The starting design is a 68-residue helical minibinder set against a lipocalin family protein from Verrucomicrobiota.

Target: MNHFLRNSPFLLLGLVLLSSCQSLPNNPPPTVKAVELDRYTGLWHEVARLPVFFQDEDERATAEYSLNDNGTIALVNTAIAPDGSTRSVTGHAVPVPGSENTRLEVTIDNFFAKIFGSSPDFGNYWIFKLESDYSVALVGSPNRKTLWLLAREPQIPDEQLRQYIDYASQLGFDTDKLILNNRPL

Starting design: DNEEVLEKLIELLSEENLEKYKKKFEDEGFGDSFDAMVAIVKEAKDNGKPFNETQLYYGEAFIKYIEK

Co-folded model of the target and the binder:
Amino acid sequence: MNHFLRNSPFLLLGLVLLSSCQSLPNNPPPTVKAVELDRYTGLWHEVARLPVFFQDEDERATAEYSLNDNGTIALVNTAIAPDGSTRSVTGHAVPVPGSENTRLEVTIDNFFAKIFGSSPDFGNYWIFKLESDYSVALVGSPNRKTLWLLAREPQIPDEQLRQYIDYASQLGFDTDKLILNNRPL
Amino acid sequence: DNEEVLEKLIELLSEENLEKYKKKFEDEGFGDSFDAMVAIVKEAKDNGKPFNETQLYYGEAFIKYIEK
């Protein structure tokens, strides 16, 4: 058995940025201009991602974001195994001051909160592209090592998927390595 | 199992191996995750307590990635 089915809190990995950039890379990818956090909340499905050391290629994820009274985001990330079992973890995201909510610092409860609390000031969750109706988002790290394509539905039109992948490639992400989950649950 | 994962990580993260594996994780952008795992293994070892479910899963993913 090559993964901790059903009961692992770690199965929530597709939407969790565990990467840290010790310094901001030269020429980081641009973000969107501003994000309305109240519109960014709700359920997101992982449609595509770059590989990470802590997820198997056959796992997909969802994230549910809600806005706290203090302006931070509470998150619940759920991983979905091939047998349909699910597991969730919680965390929070703090907007980077001055970023117009386009860069966030994400921390996961019970493992990384103590360690990642010392992360760099520029944020580990950058929003690179976002539909005007908040239906699809491209997010990841400024060092281009992590990337997620998120959507309100588990599947988006193939043409839209291609446009987002093309944009990620233009930004310098290694899109040949993308793991695709653009299909119904 | 929990104890086996901890024992394996203690071995893999011994002083002689740290720089090699830290570089592997740093090169992929996971240097902070490596540092976190080292700290978590030390805490579990020093206090004799098992990993929680999150730590266990990350620990097994760590081992799998190192041995890949």
């Amino acid at each position: 058995m090559n993964h901790f089915l059903r009961n692992s809190p770690f199965l929530l990995l597709g939407l969790v940025l565990l990467s840290s950039c010790q310094s901001l890379p030269n020429n980081p990818p641009p973000t969107v201009k501003a994000v309305e956090l109240d519109r960014y909340t709700g359920l997101w499905h992982e449609v595509a991602r770059l590989p990470v050391f802590f997820q198997d290629e056959d796992e997909r994820a969802t994230a549910e974001y809600s806005l706290n009274d203090n302006g931070t985001i509470a998150l619940v990330n759920t991983a979905i195994a091939p047998d349909g079992s699910t597991r969730s973890v919680t965390g929070h995201a703090v907007p980077v001051p001055g970023s117009e909510n386009t860069r966030l610092e994400v921390t996961i409860d019970n493992f990384f909160a103590k360690i990642f609390g010392s992360s760099p000031d520029f944020g580990n969750y950058w929003i690179f592209k976002l539909e005007s109706d908040y239906s699809v988002a491209l997010v990841g790290s400024p060092n281009r090592k992590t990337l997620w394509l998120l959507a309100r539905e588990p599947q988006i039109p193939d043409e839209q998927l291609r446009q987002y992948i093309d944009y990620a490639s233009q930004l310098g992400f290694d899109t040949d390595k993308l793991i695709l989950n653009n299909r119904p649950l | 199992d929990n104890e086996e994962v901890l024992e394996k990580l203690i071995e893999l993260l011994s002083e002689e191996n740290l720089e090699k594996y830290k570089k592997k994780f740093e090169d992929e952008g996971f240097g902070d995750s490596f540092d976190a795992m080292v700290a978590i293994v030390k805490e579990a070892k020093d206090n004799g307590k098992p990993f929680n479910e999150t730590q266990l899963y990350y620990g097994e993913a760590f081992i799998k990635y190192i041995e890949k």

The binder gathers around aromatic side chains on two target loops. Its Phe25, Phe30, Ser33, Tyr58, Ala61, Phe62 and Tyr65 surround target Phe53, while its Met37, Ile40, Thr54, Gln55 and Tyr58 meet target Phe111. All structures and changes in binding here come from computation, not measurement. Each step is compared with the incumbent, the best design so far.

Problem 1. Would dropping Q55M+A61M from the panel mean missing a better binder?

Solution. No, it is predicted to bind about the same. Both substitutions lie in binder helix 4. Gln55 rests on target Phe111, whereas Met55 only grazes target Asn110. Met61 keeps the alanine's contact with target Phe54 but trades Phe53 for the target's Gln55. The longer side chains seem to rearrange the packing without improving it, and the starting design stays.

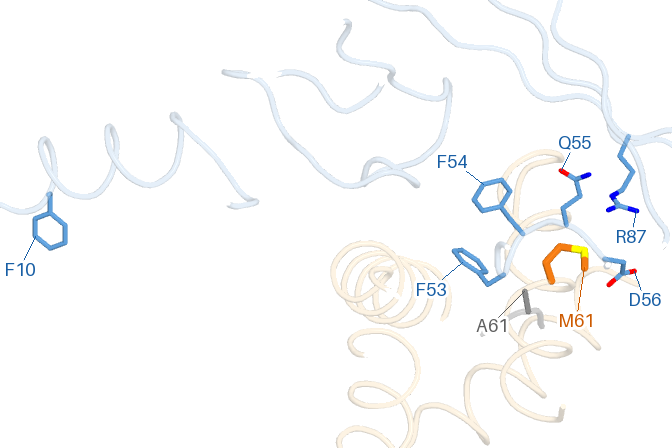
A61M near target Phe53, Phe54 and Gln55, with the old side chain gray, the new one orange and target residues blue. In every panel, a dashed line is a polar contact in that particular model; a bond that most other predictions lack is treated as absent in the text.

Problem 2. How is the thermodynamic favourability of binding affected by A36Y+K64F?

Solution. It is predicted to fall sharply, and the variant cannot be placed reliably. In the incumbent, Ala36 of helix 3 sits against target Phe112, and Lys64 of helix 4 forms a salt bridge with target Asp56. Tyrosine may crowd the first site, and phenylalanine cannot supply the charge at the second. Either could be responsible.

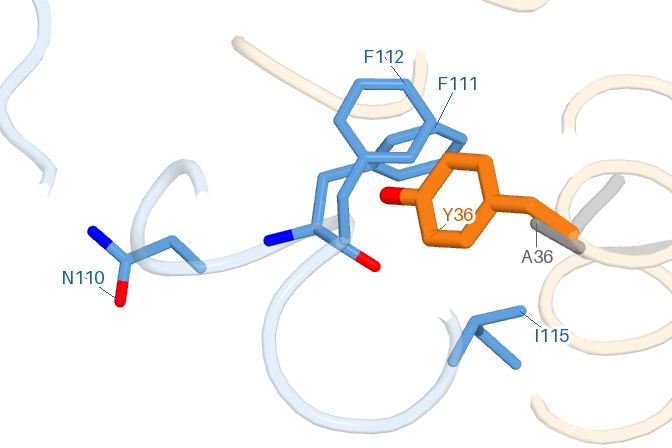
A36Y laid onto the incumbent's pose, beside target Phe111 and Phe112.

Problem 3. Does G29K+Y57H gain or lose affinity compared with the incumbent?

Solution. It loses predicted affinity, and its position on the target is uncertain. The binder's loop residue Gly29 skims target Ser19, Ser20, Asn143 and Lys145, while Tyr57 in helix 4 hydrogen-bonds to the backbone of target Phe54. Lysine might strain the loop or repel Lys145, and the shorter histidine might not reach that backbone.

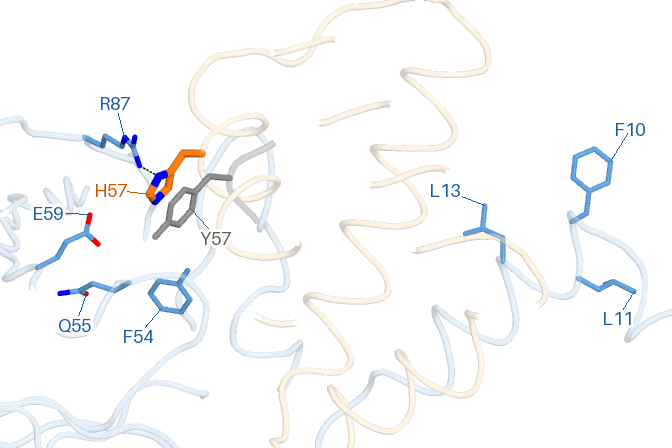
Y57H with target Phe54, Gln55 and Arg87.

Problem 4. Does E28D+Y65Q hurt binding?

Solution. No, predicted binding is essentially unchanged. In helix 2, Asp28 gives up the glutamate's faint contact with target Lys145. In helix 4, Gln65 lies against target Phe53 as tyrosine does and adds a hydrogen bond to its backbone. The binder shifts, gaining contacts through Ile40 and Thr54 but losing others through Phe25, Asp27 and Phe30. These may cancel out, and the incumbent stays.

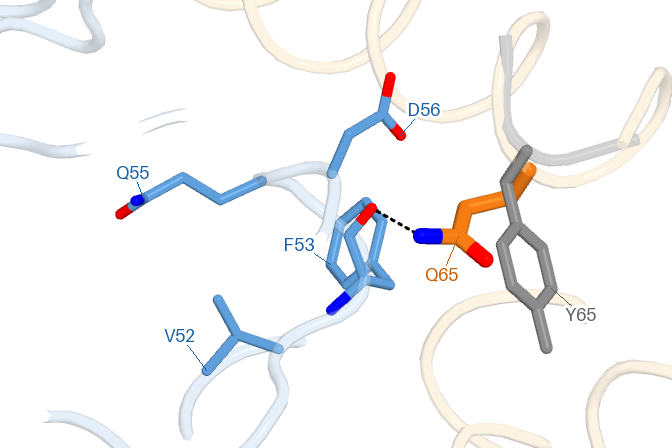
Y65Q beside target Val52 and Phe53, with the old binder laid onto the new pose.

Problem 5. How would you describe the impact of A36S+A39I on binding?

Solution. Positive, by prediction, and the variant becomes the incumbent. In helix 3, Ser36 exchanges the alanine's packing on target Phe112 for glancing contact with Phe111 and Lys114, and position 39 has no lasting target contact before or after. The gain may instead come from a shift that brings binder Phe30 onto target Phe54 and binder Ile40 onto target Phe112. Neither substitution can be credited alone.

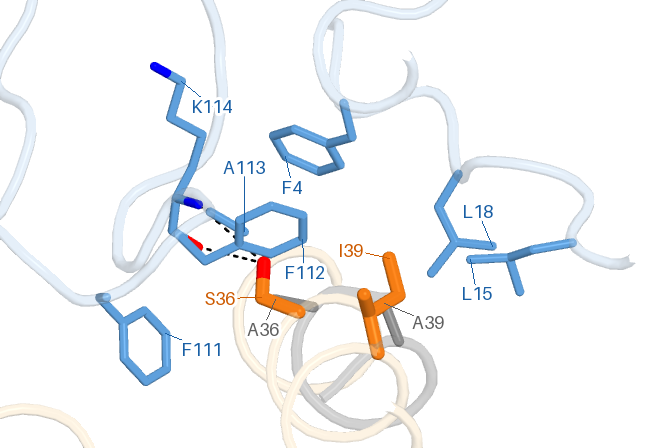
A36S+A39I near target Phe111, Phe112, Ala113 and Lys114.

Problem 6. Would Q55E+Y58F likely compromise the binder's hold on the target?

Solution. Unlikely; the computed hold stays about the same, so the incumbent remains. Glu55 leaves target Phe111 and only brushes Asn110 and Phe112. Binder Phe58 keeps the tyrosine's contacts with target Phe53, Phe54, Val89 and Ile115, exchanging Ile108 and Phe111 for Phe112. In these nonpolar surroundings, the ring appears to matter more than the hydroxyl.

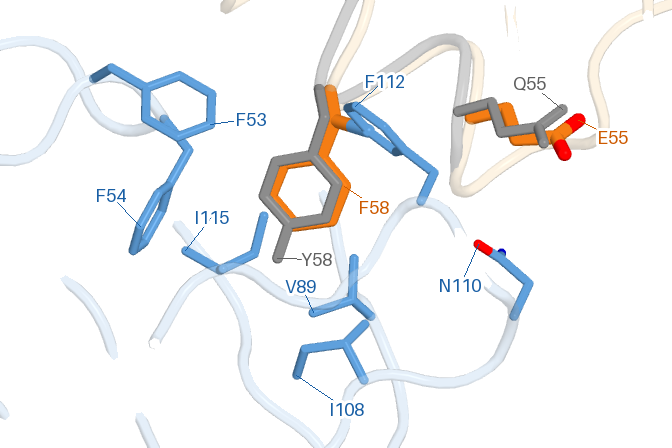
Q55E+Y58F among target Phe53, Phe54, Val89, Asn110 and Phe112.

Problem 7. If F30I+Y58E is left off the panel, is a better binder missed?

Solution. No, predicted binding declines steeply, and no dependable pose emerges. In the incumbent, Phe30 of helix 3 covers target Val52, Phe53, Phe54 and Thr146, while Tyr58 lies between the two target loops. Both rings are removed, and burying a glutamate among hydrophobic side chains is probably costly.

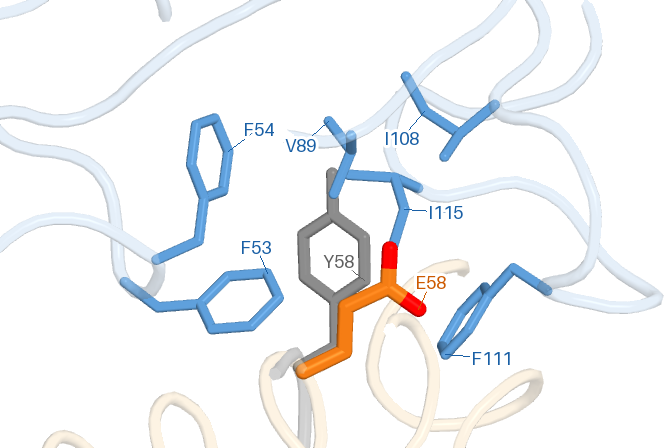
Y58E laid onto the incumbent's pose, among target Phe53, Phe54, Ile108 and Phe111.

Problem 8. What does F30I+I40F do to the favourability of binding?

Solution. It goes down in the prediction. Binder Ile30 retains only target Phe53 from the broad patch that phenylalanine covers. Further along helix 3, Phe40 keeps the isoleucine's contact with target Phe111 but loses Phe112. Both sites stay hydrophobic, which suggests that shape matters as well.

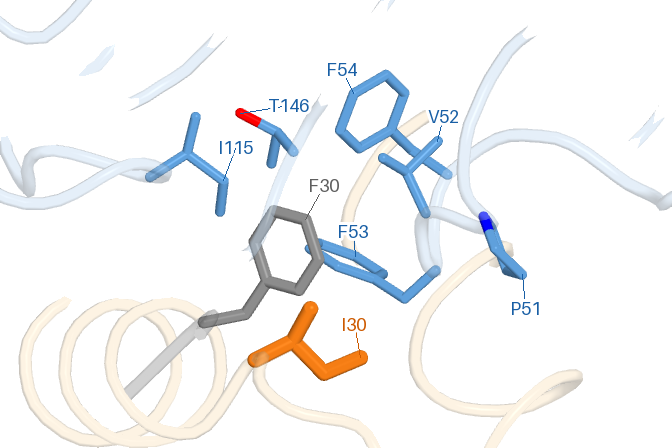
F30I facing target Val52, Phe53, Phe54 and Thr146.

Problem 9. Explain whether M37N+K42R gains or loses affinity relative to the incumbent.

Solution. It loses a great deal of predicted affinity and has no trustworthy placement. Both sites are in helix 3, where Met37 leans on target Phe111 and Lys42 makes no persistent target contact. Since arginine preserves the charge, the likelier cause is asparagine, which is short, polar and poorly suited to helices.

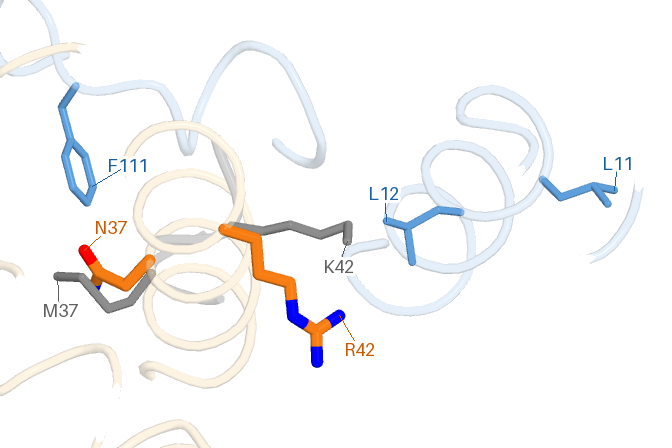
M37N+K42R with target Leu11, Leu12 and Phe111.

Problem 10. Is binding hurt by E28A+N47E?

Solution. No, the pair is predicted to help, and it is carried forward. Binder Ala28 just grazes target Lys145, as the glutamate does, and position 47 in helix 3 stays without steady target contact. The contacts do not explain the gain. Alanine and glutamate both favor helices, so a steadier binder fold is one possibility.

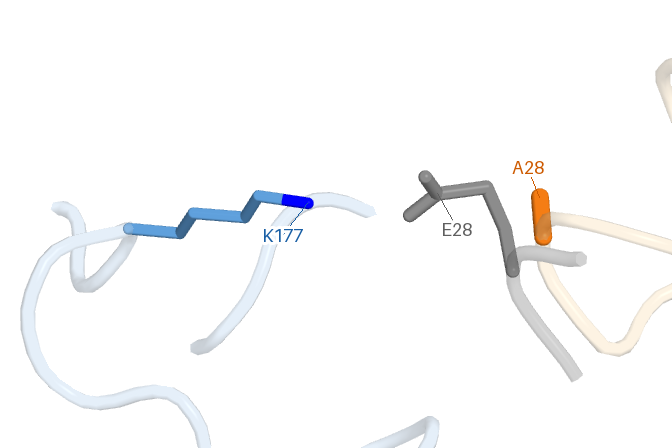
E28A with target Lys177.

Problem 11. What impact does K42Y+T54H have on binding?

Solution. A negative one, by prediction. Binder position 42 stays out of contact. His54 trades the threonine's packing on target Asn110 for Val89, Thr90 and Asp109, including a hydrogen bond to the Asp109 backbone. However, the binder shifts, and its Ser36, Tyr57 and Glu60 lose their links to target Phe111, Phe54 and Arg87, respectively. The local gain apparently costs more elsewhere.

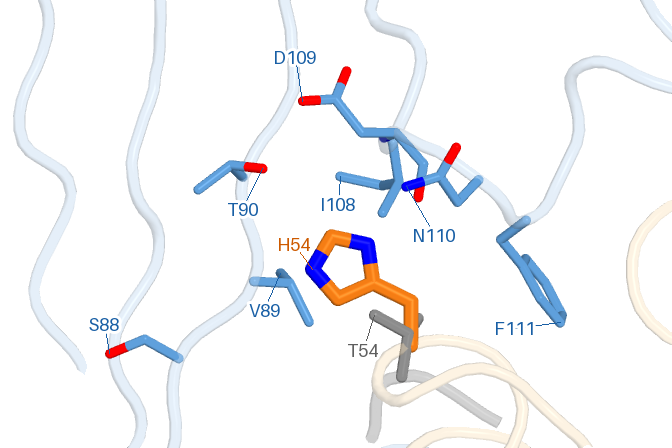
T54H beside target Val89, Thr90, Asp109 and Asn110.

Problem 12. Is S33Y+Y58F likely to compromise the hold on the target?

Solution. Unlikely; the modelled hold tightens, making this the new incumbent. In helix 3, Ser33 touches target Phe53 and Ile115 and bonds to the latter's backbone, whereas Tyr33 spans Phe53, Phe111 and Phe112. Binder Phe58 keeps the tyrosine's contacts except target Ile115. As the pose shifts, binder Ser36 gains a hydrogen bond to the target's Phe111 backbone and replaces Ile40 against target Phe112. Y58F brings no gain alongside Q55E in step 6, so Tyr33 bridging both loops is the likelier source, though it is never tested alone.

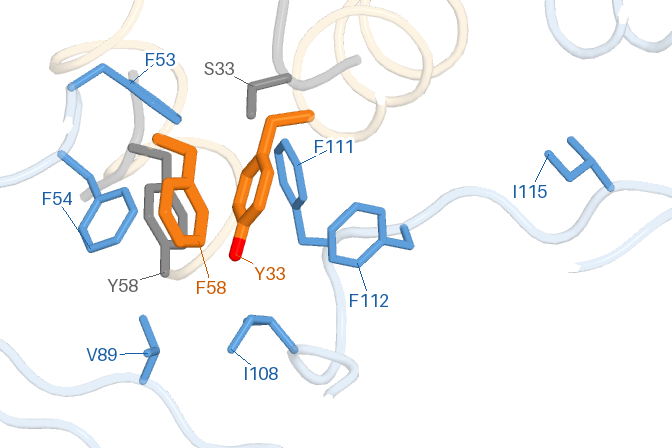
S33Y+Y58F among target Phe53, Phe54, Phe111 and Phe112.

Problem 13. Would setting aside S36H+Y65T mean passing over a better binder?

Solution. No, predicted binding is far weaker. Binder His36 still meets target Phe111 and Phe112 but lacks the serine's hydrogen bonds to the backbone of Phe111 and Ala113. Binder Thr65 keeps contact with target Phe53 and bonds to its backbone, much like the tolerated Gln65. Together with step 2, this points to a need for a small residue at position 36.

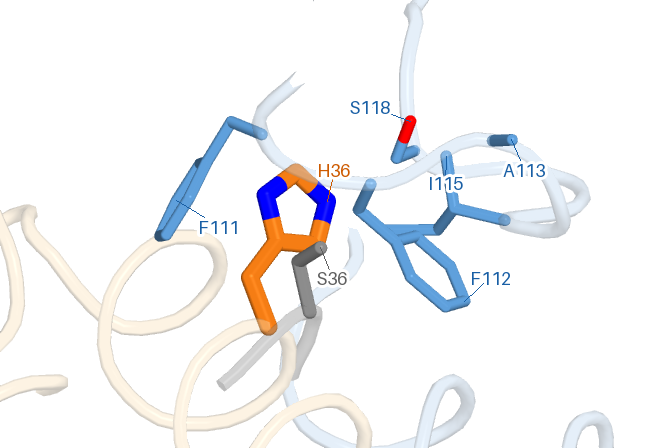
S36H against target Phe111, Phe112 and Ala113.

Problem 14. How does the favourability of binding respond to F25H+E47D?

Solution. It drops heavily in the prediction. In helix 2, the more polar His25 loses the phenylalanine's contact with target Phe53. The binder moves, and despite new contacts with target Phe111 and Phe112, its Phe30 leaves Phe54 and Thr146 and its Tyr33 leaves Phe112. Position 47 stays clear of the target, although aspartate may weaken the binder's helix.

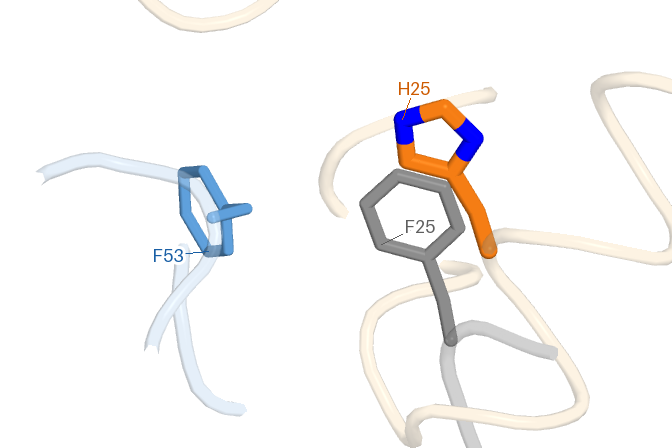
F25H beside target Phe53.

Problem 15. Compared with the incumbent, does I40D+F58I gain or lose affinity?

Solution. It suffers a large loss of predicted affinity. Binder Asp40 still touches target Phe111, but puts a charge where isoleucine offers a nonpolar surface. Binder Ile58 holds target Phe53 and Phe111 while losing Phe54, Val89 and Ile108, suggesting that it underfills the site. Hydrogen bonds from binder Ser36 to target Phe111 and from binder Tyr57 to target Phe54 also disappear.

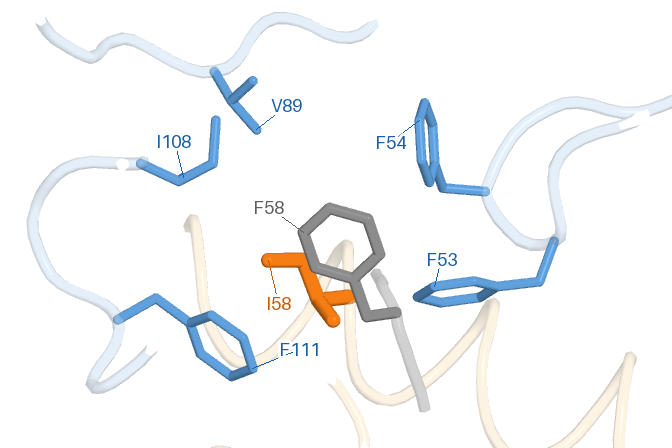
F58I among target Phe53, Phe54, Val89, Ile108 and Phe111.

Problem 16. Does F25M+F62I harm binding?

Solution. No, computed binding is about the same, and the incumbent stays. Met25 in helix 2 and Ile62 in helix 4 both rest on target Phe53, like the phenylalanines they replace. Nonpolar side chains seem sufficient here, even without rings.

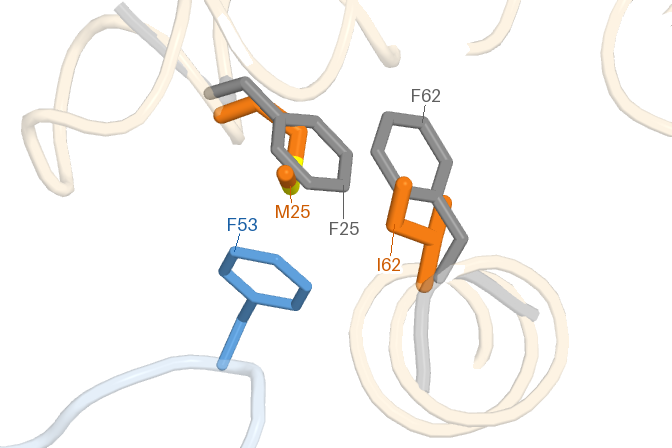
F25M+F62I around target Phe53.

The best design is the one from step 12, carrying E28A+S33Y+A36S+A39I+N47E+Y58F. It is predicted to bind far better than the start, with a confidently modelled interface in which binder Ile39 also reaches target Ala113.

Final design: DNEEVLEKLIELLSEENLEKYKKKFEDAGFGDYFDSMVIIVKEAKDEGKPFNETQLYFGEAFIKYIEK

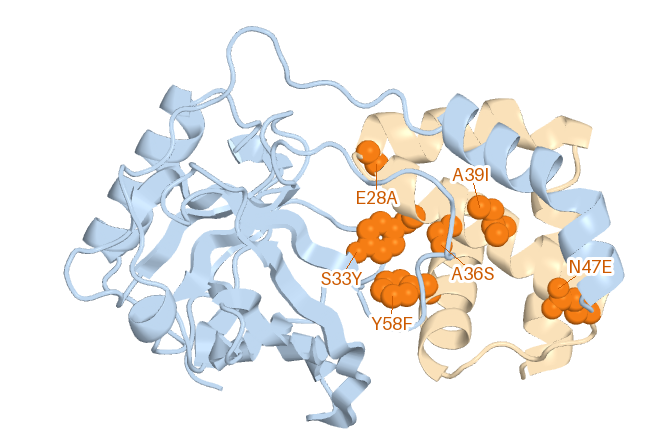
The final complex, with the target pale blue, the binder pale orange and side chains that differ from the start as orange spheres.

For this target, the predictions favor a hydrophobic surface joining the loop bearing Phe53 and Phe54 to the loop bearing Phe111 and Phe112. Aromatic residues at binder positions 30, 33 and 58 carry that surface, with tyrosine or phenylalanine serving at 58. Methionine at 37 and isoleucine at 40 suit target Phe111, while 25 and 62 accept nonaromatic hydrophobic side chains. Position 36 appears to need a small residue, with serine able to bond to the target backbone. The favored design also keeps binder Tyr57 bonded to the backbone of target Phe54, and binder Lys64 paired with target Asp56.

The predictions argue against bulk at binder position 36, loss of the rings at 30 or 58, and polar or charged replacements at 25, 37 and 40. They also favor judging a new contact by what it displaces elsewhere. Because every step changes two residues, each positional preference remains an inference.